Client: The target is 50S ribosomal protein L7ae from Tumebacillus: MNDGRIYNLLGLAMRAGALTAGNDACMSSVRSGKAALAVIASDTGGNAKKKYADKCKHYGVPLVELGTKDSLGHAVGKAQNAILVLTDRGFAHRILQLTGENIGGEAH

The starting nanobody is: QVQLVESGGGLVQAEGSLRLSCLVSGDTSNFISIGWYRQAPGKQREFVARIYALGIIEYADSVRGRFTISKDNSKKTLYLQMGSLQPEDTAVYYCRLVSLRSYWGQGTQVTVSS

Where do they meet?

Consultant: The modelled site spans the target's helical residues from R89 to G104, the loop beyond them, and P62 with the strand that follows. Numbering runs sequentially along each chain, with no antibody scheme. Every structure and outcome here is computed, and none has experimental support.

Client: Relative to the starting baseline, is the Y52Q, S102T variant a predicted tighter or looser binder?

Consultant: Far looser, with no reliable pose. Y52 in CDR2 lies against the target's H93, L96 and Q97, while S102 in CDR3 only grazes target I103 and G104. Losing the broad ring is the likelier cause, though neither mutation is isolated.

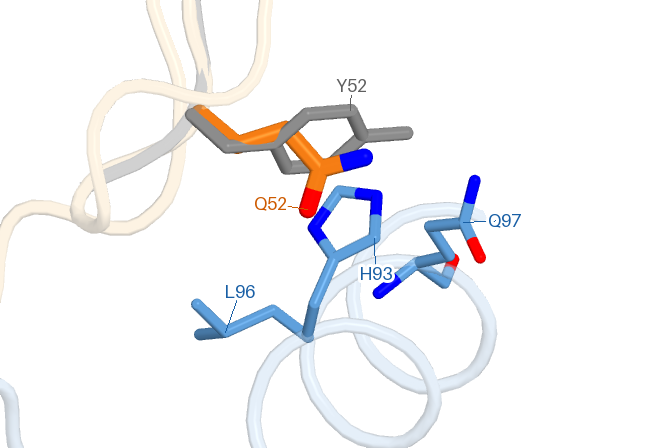
Y52Q overlaid on the earlier pose by target H93, L96 and Q97, with the old side chain gray, the new one orange and target residues blue. Only one of the repeated predictions is pictured each time, with dashes for its possible hydrogen bonds; only those that persist from model to model count as bonds in the text.

Client: If we make A53G, do we lose predicted affinity?

Consultant: Yes, it falls sharply, and the pose becomes uncertain. The binder's A53 rests on target P62. Glycine removes that methyl group and may also make CDR2 too flexible.

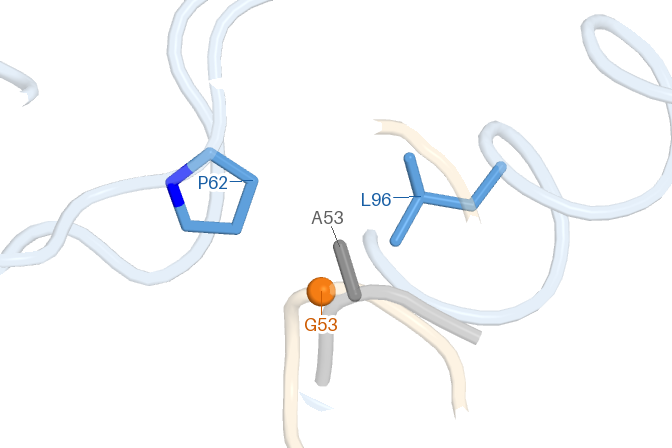
A53G beside target P62 and L96.

Client: Is S99R expected to bind worse than the baseline?

Consultant: Yes, worse. Serine and arginine at this CDR3 position both just brush target I103, so the contacts don't explain the loss.

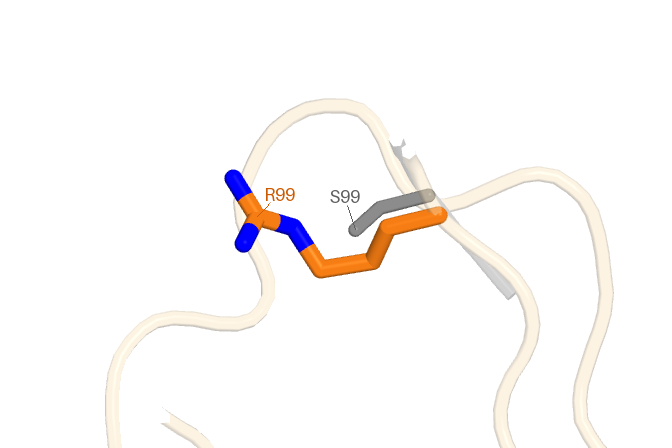
S99R, with no target residue close enough to draw.

Client: Does Y52D with E58D reduce predicted affinity?

Consultant: Yes, it reduces it. D52 hydrogen-bonds to target H93 but gives up the tyrosine's packing, and the shorter D58 loses E58's hydrogen bond to target Q97. Binder A53 gains target L96, while binder L54 leaves target P62. One new polar bond apparently cannot cover those losses.

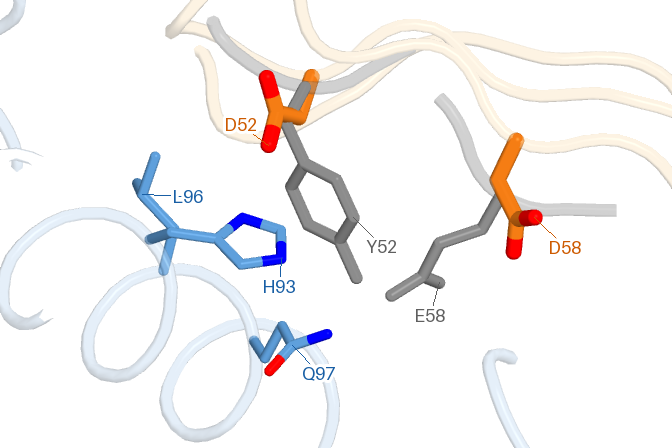
Y52D and E58D near target H93, L96 and Q97.

Client: True or false: S99H changes predicted binding very little.

Consultant: False; it deteriorates. Like serine, histidine hardly reaches target I103. Both larger replacements fare worse, so perhaps a small residue suits the loop's shape.

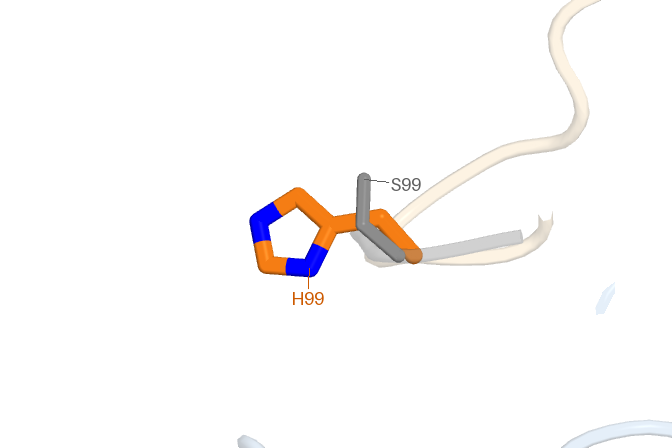
S99H, with no target residue near enough to show.

Client: Is I32T with L100I predicted to be tighter or looser?

Consultant: Much looser, without a dependable pose. I32 in CDR1 nestles among target V64, L96, T99 and G100, and L100 in CDR3 leans on target E65. Threonine brings a hydroxyl into a largely nonpolar patch, and isoleucine branches closer to the backbone than leucine. Either could contribute.

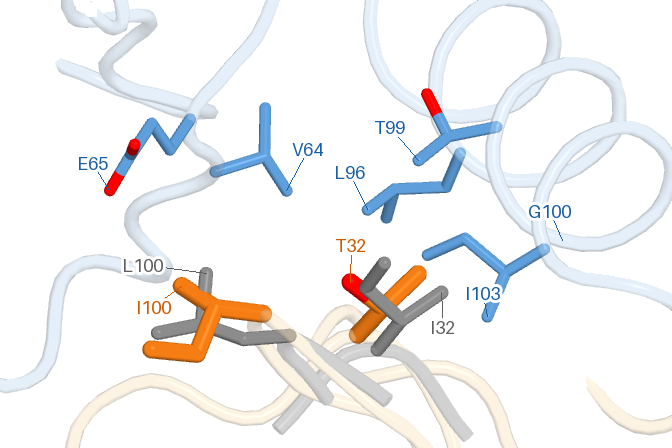
I32T and L100I with target V64, E65, L96, T99, G100 and I103.

Client: If we make L100N alone, do we lose modelled affinity?

Consultant: Yes, heavily, and no convincing complex emerges. Although target E65 is charged, its side chain has a hydrocarbon stem. Leucine plausibly covers that better than a polar asparagine can.

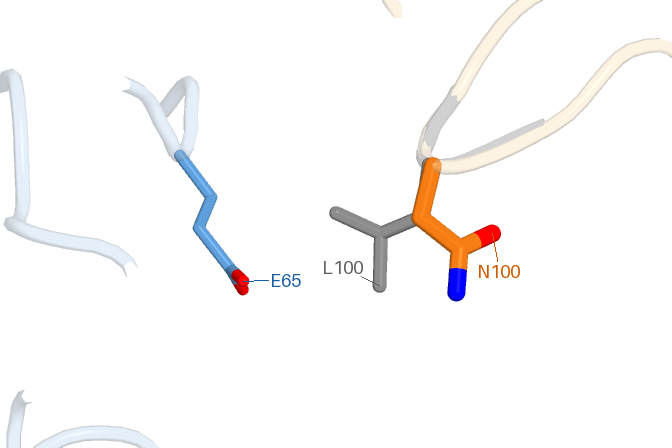
L100N overlaid on the earlier pose beside target E65.

Client: Is L54V with V98F predicted to bind worse?

Consultant: Yes, far worse, with the docking unresolved. L54 in CDR2 contacts target P62, A92, H93 and L96, and makes a backbone hydrogen bond with target R89. V98 in CDR3 meets target I103. Valine may underfill the first spot, or phenylalanine crowd the second.

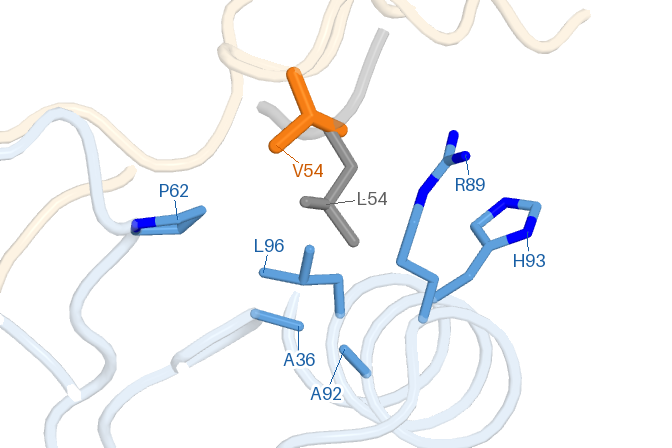
L54V amid target P62, R89, A92, H93 and L96.

Client: Does N30L with Y52Q reduce expected affinity?

Consultant: Yes, greatly, leaving no trustworthy pose. N30 in CDR1 only skims target L63. Both Y52Q variants fare badly, which points toward the lost ring and says little about leucine at 30.

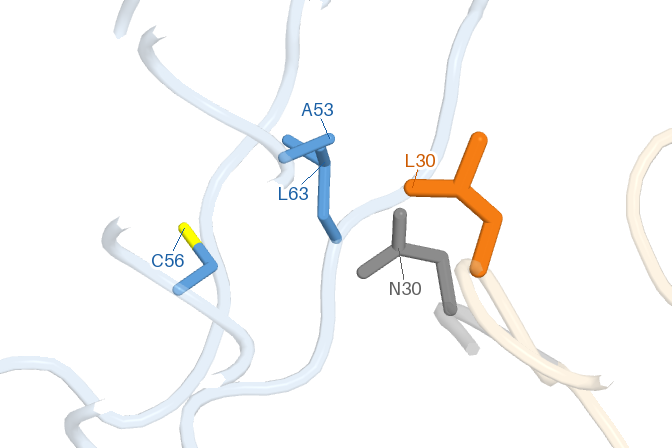
N30L overlaid on the earlier pose near the target's A53, C56 and L63.

Client: True or false: Y52E with L54V changes predicted binding very little.

Consultant: False; it deteriorates severely, and the placement is uncertain. Y52 and L54 both cover target H93 and L96, so adding charge at one and shortening the other may strip that shared patch. Their separate costs are unknown.

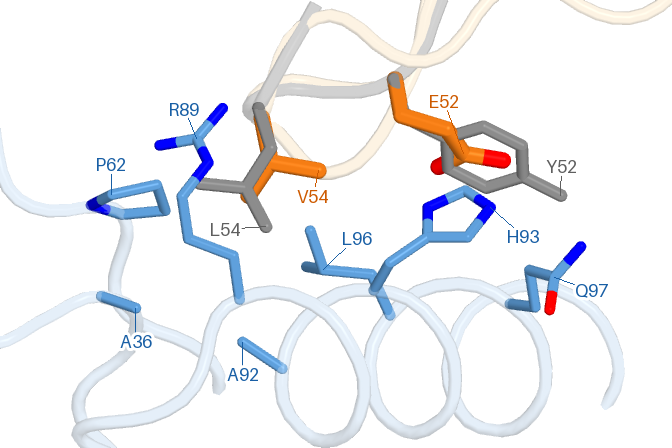
Y52E and L54V overlaid on the earlier pose by target P62, A92, H93, L96 and Q97.

Client: Is N30M with L54I a tighter or looser binder in the predictions?

Consultant: Tighter, and it becomes the baseline. M30 settles against target L63, which asparagine hardly touched. I54 keeps leucine's contacts and adds target L37. Binder E58 gains a hydrogen bond to target H93, while binder I32 loses target V64. Better nonpolar coverage is a plausible reason, though this variant cannot divide the credit.

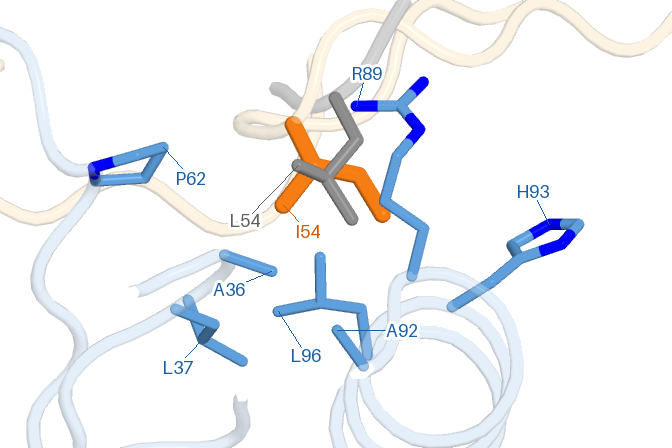
L54I among target L37, P62, R89, A92, H93 and L96.

Client: If we make M30F and R50K, do we lose predicted affinity?

Consultant: No, we gain it, and both carry forward. F30 extends methionine's contact with target L63 to V64 and E65, a flat ring lying along the strand. In CDR2, K50 trades arginine's salt bridge with target E106 for packing against target H108 and a hydrogen bond to its backbone. Binder F47 also reaches H108, while binder I54 loses target L37 and P62. Either mutation could drive the gain.

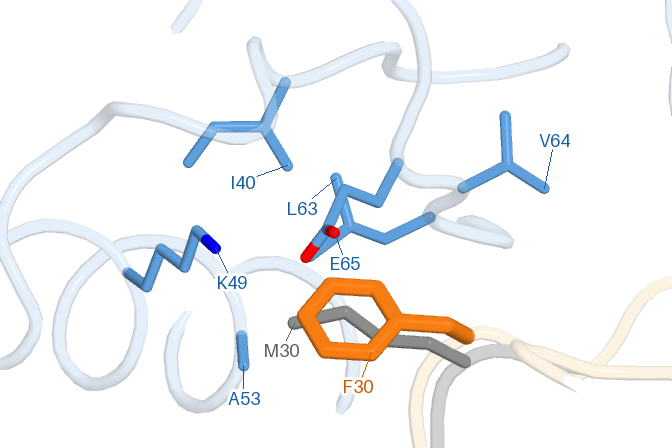
M30F with target I40, K49, L63, V64 and E65.

Client: Is L100M expected to bind worse than this baseline?

Consultant: Yes, worse. Methionine still meets target E65, and binder I54 even regains target P62, so the contacts offer no explanation. Being hydrophobic seems insufficient here; leucine's shape may matter.

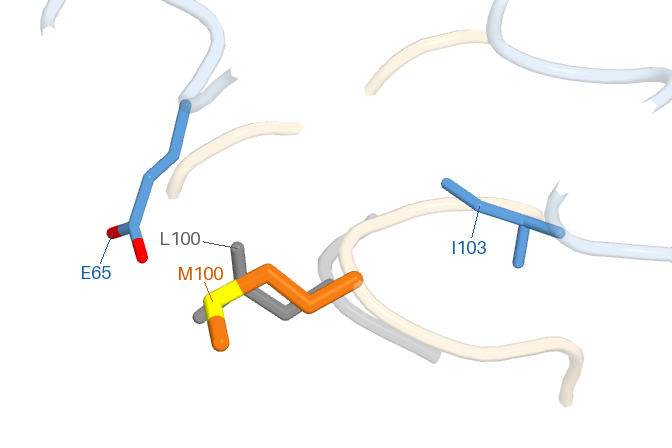
L100M near target E65 and I103.

Client: Does reverting with I54L reduce predicted affinity?

Consultant: No, it stays about the same, and the baseline keeps I54. Leucine holds the same target residues and adds P62. Binder A53 gains target L96, while binder E58 loses its bond to target H93. This hints that N30M supplied the earlier gain, although the background has since changed.

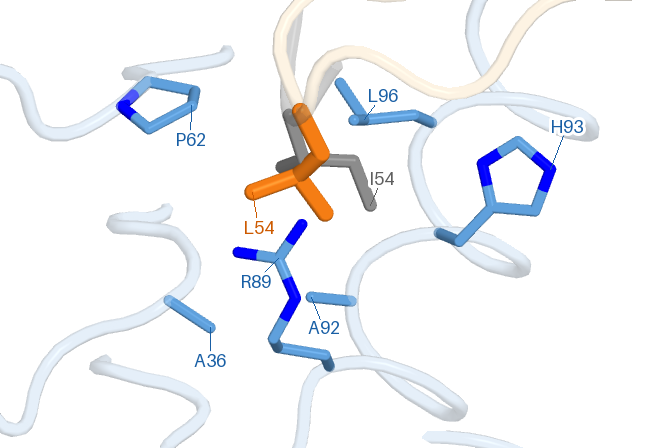
I54L beside target P62, R89, A92, H93 and L96.

Client: True or false: Y52K with R101Y changes modelled binding very little.

Consultant: False; it deteriorates drastically, with no credible pose. R101 in CDR3 is only marginally in touch with target I103. Suspicion again falls on losing the ring over target H93, L96 and Q97, though Y52 is never mutated alone.

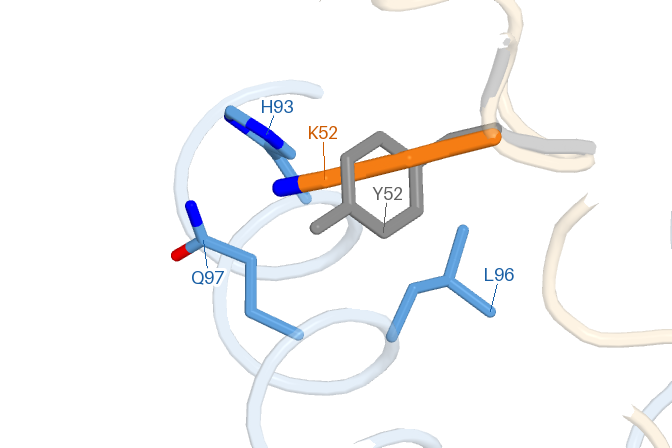
Y52K overlaid on the earlier pose by target H93, L96 and Q97.

Client: Is R96Y predicted to be tighter or looser?

Consultant: Tighter, so it joins the baseline. In the starting design, R96 in CDR3 forms a salt bridge with target E106 and a hydrogen bond to the backbone of target G104, but by now it only grazes target G104 and H108. Tyrosine merely brushes G104 and E106, and binder K50 loses its hold on H108. The contacts don't account for the gain.

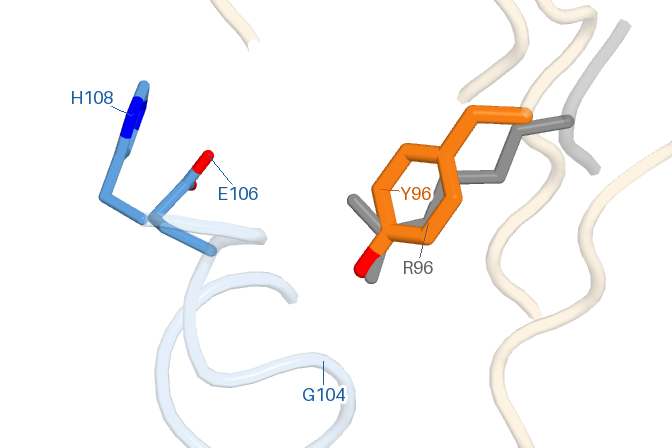
R96Y near target G104, E106 and H108.

Client: If we make I54L and L100I together, do we lose expected affinity?

Consultant: Yes, it falls. L54 again adds target P62, with binder A53 gaining target L96 and binder E58 losing its bond to target H93. I100 still touches target E65, as leucine does. Since I54L alone was roughly neutral, the altered branching at 100 is the likelier cause.

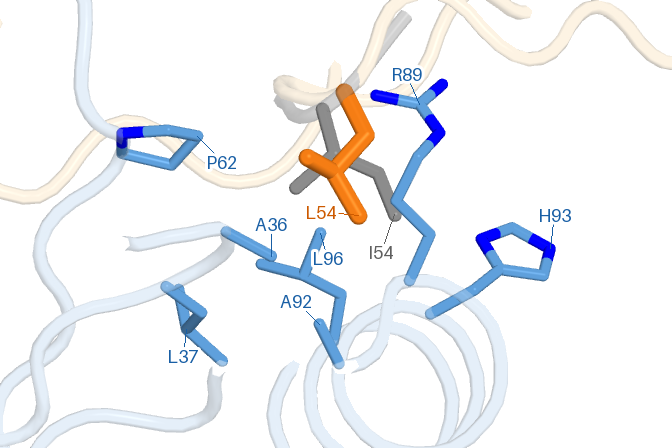
I54L with target L37, P62, R89, A92, H93 and L96.

Client: Is F30W with S99D predicted to bind worse?

Consultant: Yes, far worse, and no pose is reliable. Tryptophan may be too bulky for F30's place along target L63, V64 and E65. Aspartate puts a charge where S99 scarcely meets target I103, a position whose other replacements also fare worse. The two effects can't be separated.

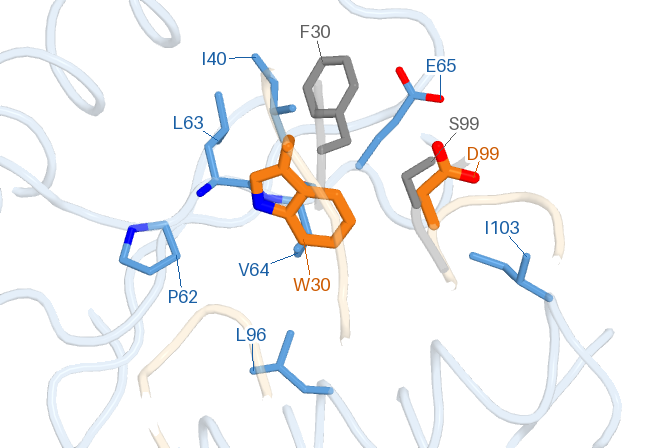
F30W and S99D overlaid on the earlier pose near target L63, V64, E65 and I103.

Client: Which design is best overall?

Consultant: The one carrying N30F, R50K, L54I and R96Y. It has a confidently modelled interface and is predicted to bind far better than the start. Its sequence is: QVQLVESGGGLVQAEGSLRLSCLVSGDTSFFISIGWYRQAPGKQREFVAKIYAIGIIEYADSVRGRFTISKDNSKKTLYLQMGSLQPEDTAVYYCYLVSLRSYWGQGTQVTVSS

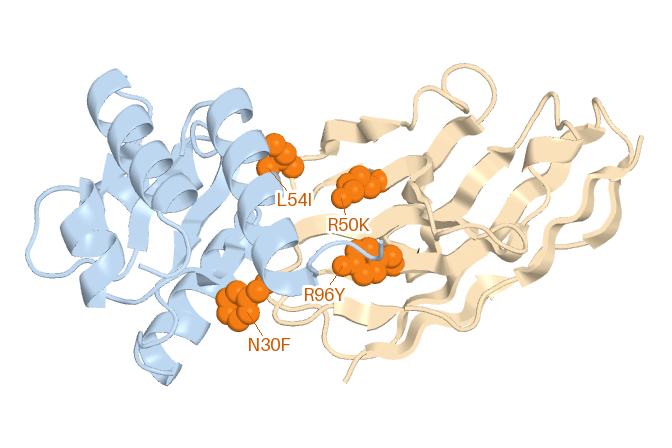
The whole final complex, with the target pale blue, the binder pale orange and side chains that differ from the start as orange spheres.

Client: So what does this target want from a binder?

Consultant: The predictions favor closely fitted, mostly nonpolar coverage. Over the target helix around H93 and L96, that means binder Y52's ring and isoleucine or leucine at 54. Binder I56 adds packing against H93, E58 hydrogen-bonds to target H93 and Q97, and A53 sets its methyl against target P62.

Along the target strand, they favor phenylalanine at binder position 30 and leucine at 100, with I32 spanning strand and helix. Binder V98 and framework W104 cover target I103 and A107 respectively. The best design has lysine at 50 and tyrosine at 96, and manages without the original salt bridges to target E106.

The predictions argue against glycine at 53 and against replacing S99 or L100, even with another hydrophobic residue at 100. Polar or charged residues at 52, valine at 54, threonine at 32, phenylalanine at 98 and tryptophan at 30 also look risky, though each appears only alongside another mutation.